Engineer: What kind of surface does this minibinder cover?

Analyst: A stretch of bacterial ureidoglycolate lyase rich in lysine and arginine, spanning helices, loops and a strand. All structures and binding effects here come from a predictive model, not from laboratory measurement.

Engineer: The target sequence is: MQKITQKSFRRYGRLIHYPAKKTKGTVRNLWRIVHTEKANVGWRIAYLVLRDKSIGRMECHPYSDETFEPVKGKALLFVSKTKDLNDVECFLLDQPVILFKGIWHGLMTLGTETEIKIMENSKVTCRYWPFGFRVRSLKDLDKKREGEC

The starting binder, 94 residues long, is: GISYISLNDEELKEFEKEVDQKELKKFAGMTFKEFEDYVEKEADEYDDEDLKQFYLYVSDFKDEFDDNDPEDKEFKKELVIKLLVIQMERRKRR

Predicted structure:
């Protein structure tokens, strides 16, 4: 399981934050645009109370981006650029991110539940990649890759 | 409108064929610092929101970028393609 950093997550998305290094030495409000949807489309805000402790598939949105903004609890975020289990990476979802279009993803809570705010286009295309088995932990995923990590 | 920061691998492959190959080579040969400085100047000179957003994105990586690391080199190539797409799209608006 990886920590989300600018470097570690850069292939999948972007952190929603103001860099700490640029907050020193001022008492003014600090502001930046982290992401813009340029298409003339609507948007929606969803709230997910995630109770799944396993995943059996991943999904992707080939034409739109999506935020995952944890509010309470701890979750695992599984991501991949491809439908290859060997490319799947697992992050601790402990800070707000935007996930880029076309990235396969799945969410699993570590505790009883994780509350996640989601912002996305009002219409999204969804594609699914079923594994054919359930993943309850990173250990389960490692076993299916036919290698030990 | 195109979201330049979130171009996926398929889009990057297509745009790599479309962008000026001499420019691609030129920017790929720069250090990250040189590339970042160029993007900053470009964003300032044209007062262009796409370039300004792109500069802020690029600047997020400056403290951890290693010009000799193959993974960082590949990521920089993606950033170069994204810059060239922004510039192509800006020229089309004229």

How do they meet?

Analyst: The binder's fourth helix lies against target Q6, R14, R32 and K38, and its fifth reaches K7 and R10. Its opening loop and first helix touch target F100, K81 and K101.

Engineer: The first mutant has E11→I, D60→Y and F61→Q. Binder E11 pairs with target K101, D60 with R14 and R32, and F61 rests against Q6 and R10. True or false: predicted binding falls below that of the incumbent, our best design so far.

Analyst: True, far below, with no reliable placement on the target. Losing salt bridges probably hurts, but no single replacement can be blamed.

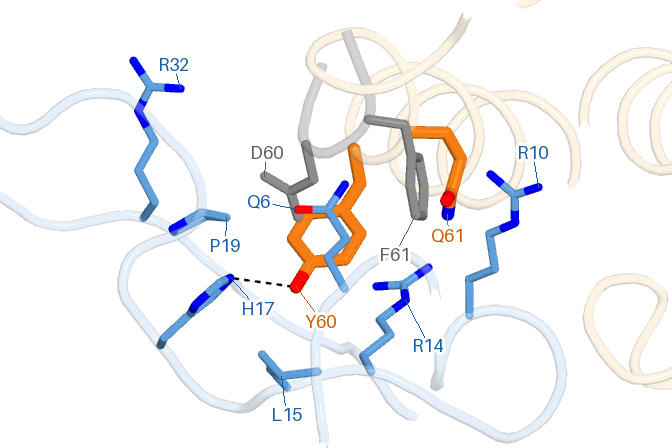
D60→Y and F61→Q near target Q6, R10, R14 and R32, with old side chains gray, new ones orange and target residues blue. Here and below, any dashes link polar atoms that lie close in one sampled model; the text counts only contacts that most of the models share.

Engineer: Binder L56 grazes target R14 and R32, E64 touches K7, and F75 touches R10. Is predicted binding worse or better with L56→Q, E64→W and F75→D?

Analyst: Neither; about unchanged. Q56 hydrogen-bonds to target R32 and I33's backbone, W64 lies against K7 and R10, and D75 pairs with R10 and R11. Binder D60 loses its bridge to R32, so gains and losses may cancel.

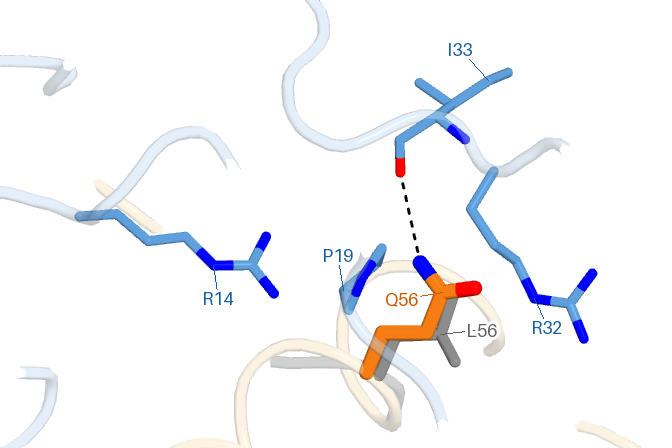
L56→Q beside target R14, P19, R32 and I33.

Engineer: N8→T, D44→E and R90→L replace residues with no steady target contact. Is this mutant modelled as stronger or weaker than the incumbent?

Analyst: Much weaker, without a dependable pose. The contacts don't explain why.

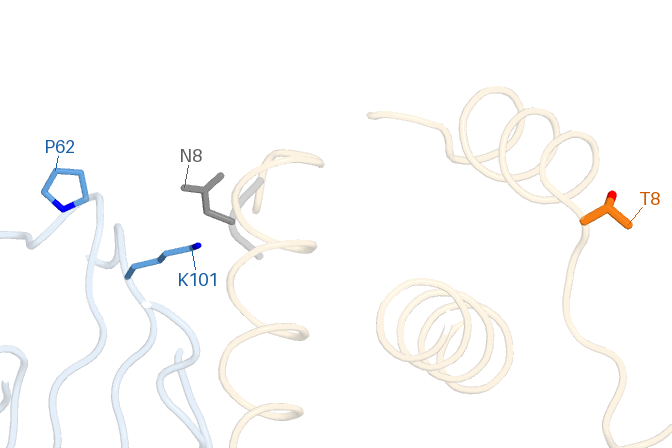
N8→T near target P62 and K101, with the mutant laid onto the earlier pose.

Engineer: Would you expect better or worse binding after E11→Q, which removes the charge facing target K101?

Analyst: Neither; it should be similar. Q11 only brushes K101, while binder E78 gains a salt bridge to target K81. The original bridge seems dispensable, or compensated for. The starting design remains the incumbent.

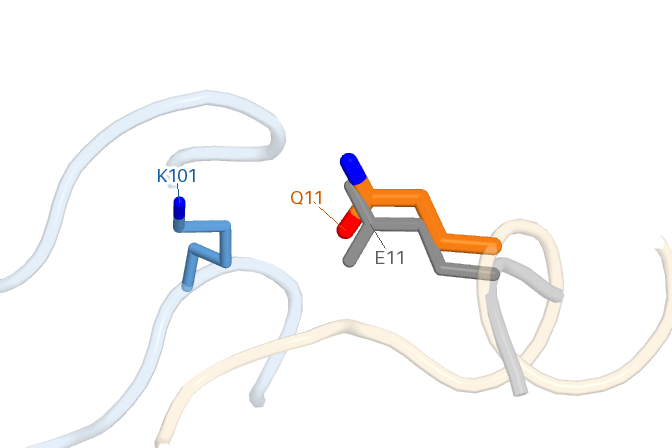
E11→Q beside target K101.

Engineer: Next come N8→T and L83→F, where neither old residue steadily touches the target. True or false: predicted binding drops.

Analyst: False; it improves, and both replacements are carried forward. T8 settles against target K101, while F83 makes no lasting contact. Threonine's methyl group may suit the lysine's hydrocarbon stem, though an indirect contribution from F83 is possible.

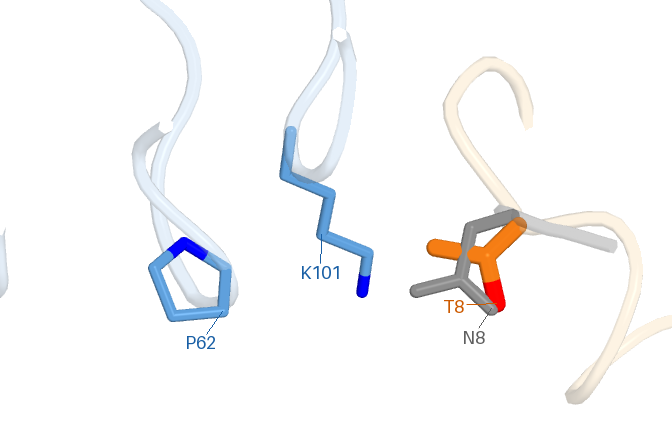
N8→T beside target P62 and K101.

Engineer: Binder D50 bridges to target K38, and Y57 leans on R14. Is modelled binding worse or better with D50→A and Y57→E?

Analyst: Far worse. E57 forms a salt bridge with R14, but A50 holds nothing, the pose shifts, and the binder's opening loop loses contacts with target D65, F100 and K101. Apparently the new charge pair cannot make up for losing both the aspartate and the ring.

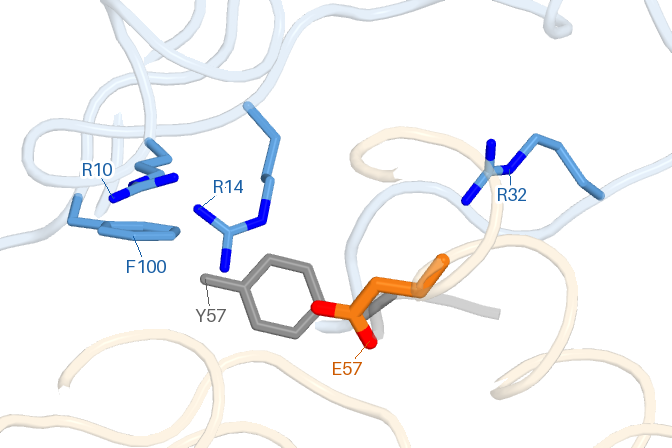
Y57→E among target R10, R14, R32 and F100.

Engineer: Binder S3 only skims target H35, T36 and D65. Which describes the S3→N mutant in the predictions: stronger or weaker?

Analyst: Stronger, and it becomes the incumbent. N3 hydrogen-bonds to target E37 and the backbone of K38, and also nestles against K38. Its longer amide, both a donor and an acceptor, probably reaches partners that serine cannot.

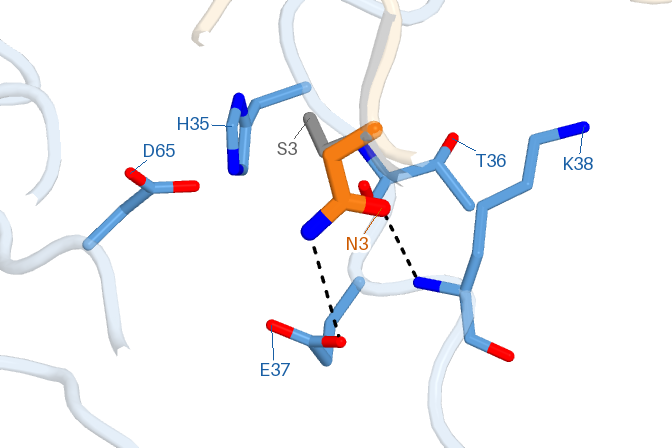
S3→N near target H35, T36, E37, K38 and D65.

Engineer: Binder T8 touches target K101, Y57 touches R14, and D60 now bridges to R14, K22 and R32. Would binding be better or worse after T8→K, Y57→D and D60→Y?

Analyst: Far worse, by prediction, and no trustworthy pose emerges. Plausible causes include placing a lysine beside another lysine and removing the acid from a basic cluster.

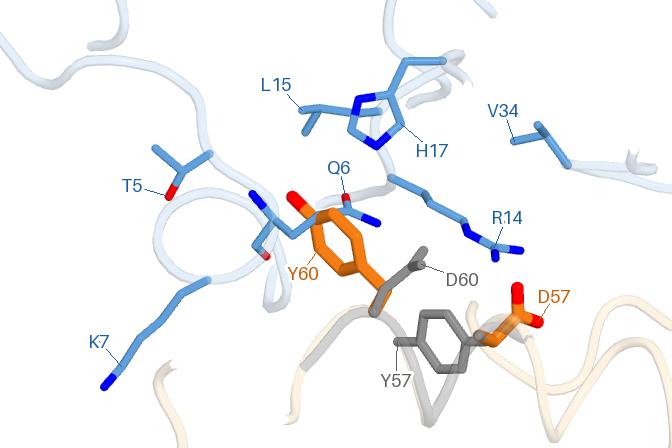
D60→Y and Y57→D near target Q6, K7, R14 and H17, with the mutant laid onto the earlier pose.

Engineer: F75→V replaces the ring lying against target R10. True or false: the mutant is expected to bind less well.

Analyst: True, by a large margin. V75 still touches R10, but the binder shifts, and its N3 and S6 lose their hydrogen bonds to the target. An aromatic face can attract arginine's flat, charged end, which valine probably holds poorly. The aspartate tolerated here earlier, alongside other replacements, may have held it by charge instead.

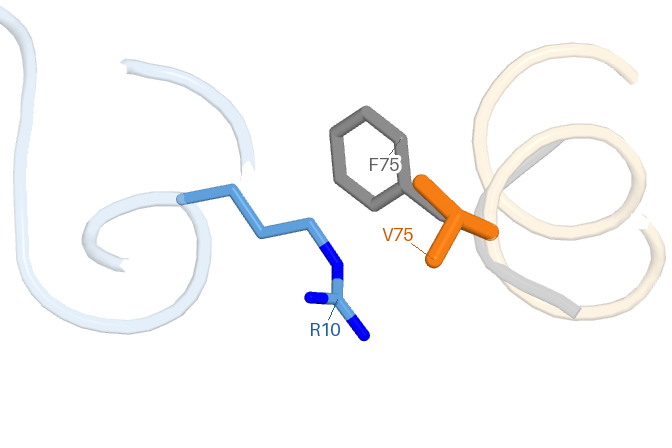
F75→V beside target R10, with the old binder laid onto the new pose.

Engineer: Binder E71 hardly meets target R10 and R11. Is computed binding worse or better with E71→D?

Analyst: Neither, so the incumbent stays. D71 forms salt bridges with both arginines and a backbone hydrogen bond to R11. Those contacts bring no clear benefit, perhaps because charged groups must shed water to pair.

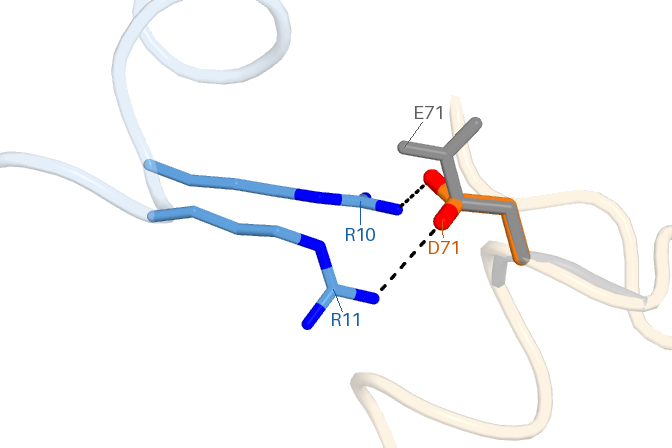
E71→D beside target R10 and R11.

Engineer: Binder N3 bonds to target E37 and K38, and D63 pairs with K21. Do N3→D and D63→E make a stronger or weaker binder?

Analyst: A weaker one, as modelled. E63 keeps the bridge to K21, but D3 loses the hydrogen bonds and brings negative charge close to target D65. That makes position 3 the likelier cause, though it isn't isolated.

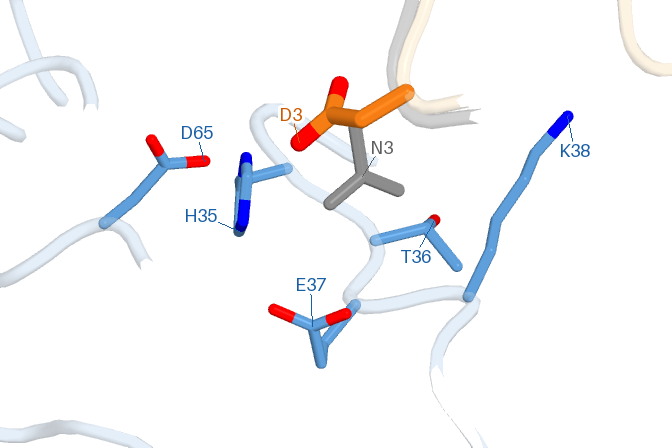
N3→D near target H35, T36, E37, K38 and D65.

Engineer: Binder I2 grazes target K38, while Y57 and F75 lie against R14 and R10 respectively. Would you expect better or worse binding after I2→A, Y57→D and F75→G?

Analyst: Much worse. D57 pairs with R14, but A2 has no steady partner and G75 scarcely reaches R10. The pose moves, and binder N3 and S6 again lose their hydrogen bonds. This suggests the rings help keep the whole binder aligned.

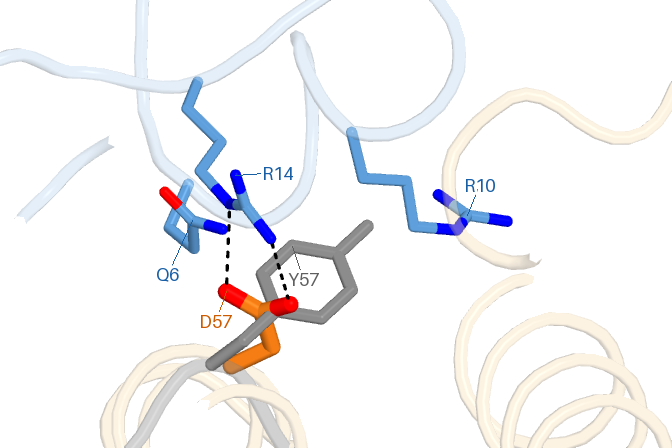
Y57→D near target Q6, R10 and R14.

Engineer: Now take I5→L, S59→Q and D60→H. Binder I5 touches target F100, S59 hydrogen-bonds to K22, and D60 engages Q6, R14, K22 and R32. True or false: predicted binding no longer matches the incumbent's.

Analyst: True; it is far weaker, with no convincing bound arrangement. Each mutant lacking D60 has fared this way, hinting that its charge matters, though each carries other replacements too.

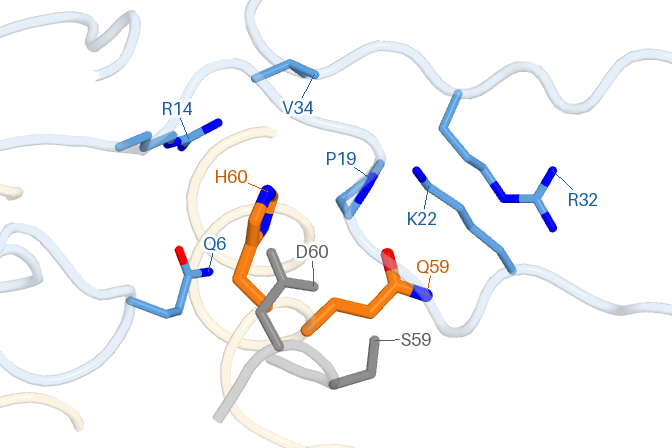
D60→H and S59→Q near target Q6, R14, K22 and R32.

Engineer: Binder D9 pairs with target K81, D63 pairs with K21, and F75 covers R10. Is predicted binding worse or better with D9→E, D63→V and F75→L?

Analyst: Far worse, and the binder's placement is uncertain. Valine cannot form a salt bridge and leucine lacks an aromatic face. Either could contribute, as could the longer acid at position 9.

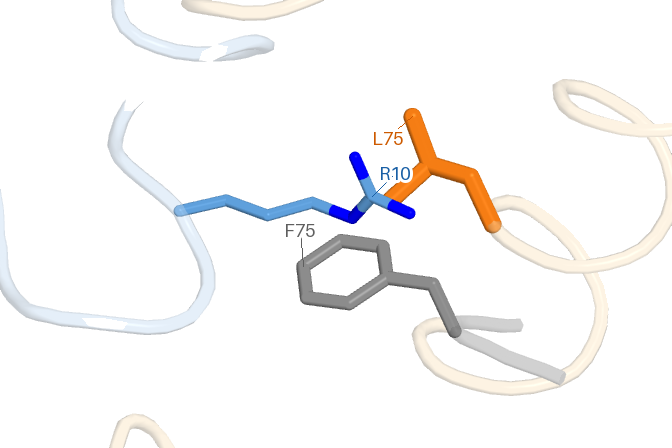
F75→L beside target R10.

Engineer: Consider D44→K, L56→E and E71→D. Binder D44 has no steady contact, L56 rests on target R32, and E71 brushes R10 and R11. Is this mutant stronger or weaker?

Analyst: Stronger in the predictions, and it becomes the incumbent. E56 gains a salt bridge and a backbone hydrogen bond to target K22, D71 pairs with R10 and R11, and K44 has no lasting partner. Binder D60 gives up its hydrogen bond to target Q6. Since E71→D alone changes little, E56 is a plausible contributor, but K44 or the combination may matter.

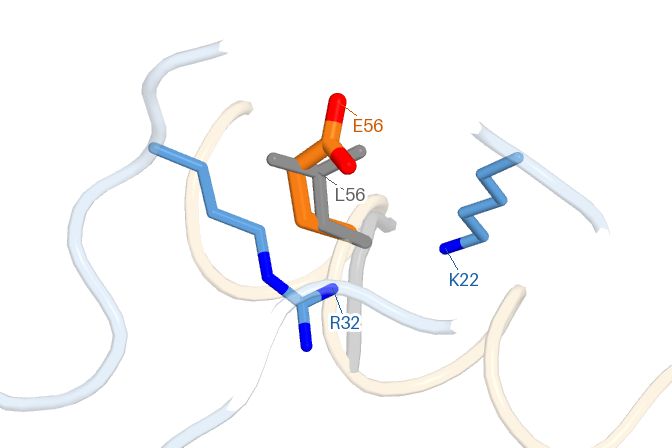
L56→E beside target K22 and R32.

Engineer: Binder I5 touches target F100, and D71 bridges to R10 and R11. Would binding be better or worse after I5→V and D71→Y?

Analyst: It is predicted to be worse. V5 still touches F100, while Y71 makes a backbone hydrogen bond to R10 but no salt bridges. The cause could be the lost charge, tyrosine's bulk or valine's smaller surface.

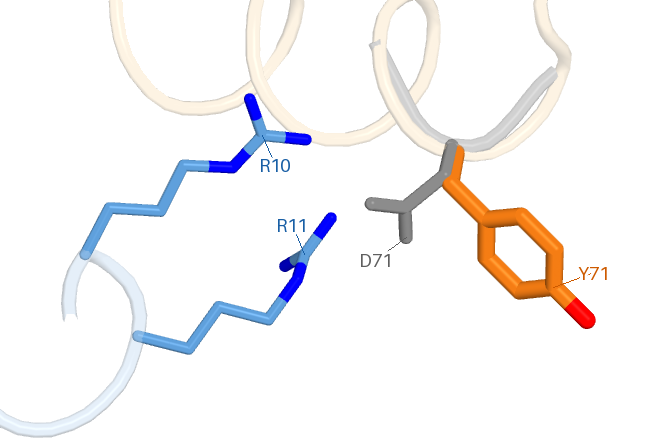
D71→Y beside target R10 and R11.

Engineer: Which design comes out best overall?

Analyst: The one carrying S3→N, N8→T, D44→K, L56→E, E71→D and L83→F. It is predicted to bind far better than the start, with a confidently modelled interface.

Its sequence is: GINYISLTDEELKEFEKEVDQKELKKFAGMTFKEFEDYVEKEAKEYDDEDLKQFYEYVSDFKDEFDDNDPDDKEFKKELVIKFLVIQMERRKRR

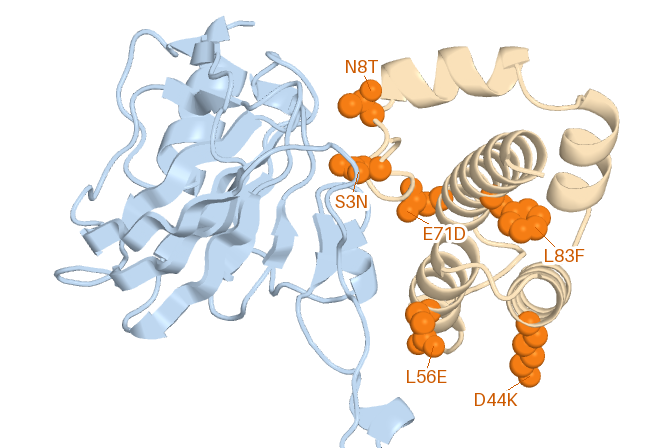
The whole final complex, with the target pale blue, the binder pale orange and side chains that differ from the start as orange spheres.

Engineer: So what does this target want from a binder?

Analyst: The predictions favor acids facing its basic surface: binder D60 among target R14, K22 and R32, E56 at K22, and acids at binder positions 50, 63, 71 and 72. They also favor aromatic rings against arginines, with binder Y57 on target R14 and F75 on R10. In the opening loop they prefer a neutral amide at position 3 for target E37 and K38, while binder I5 and T8 rest on F100 and K101.

They disfavor an acid near target D65, a small aliphatic residue at binder position 75, and combinations that remove D60 or trade Y57 for an acid. An added salt bridge does not by itself ensure better predicted binding.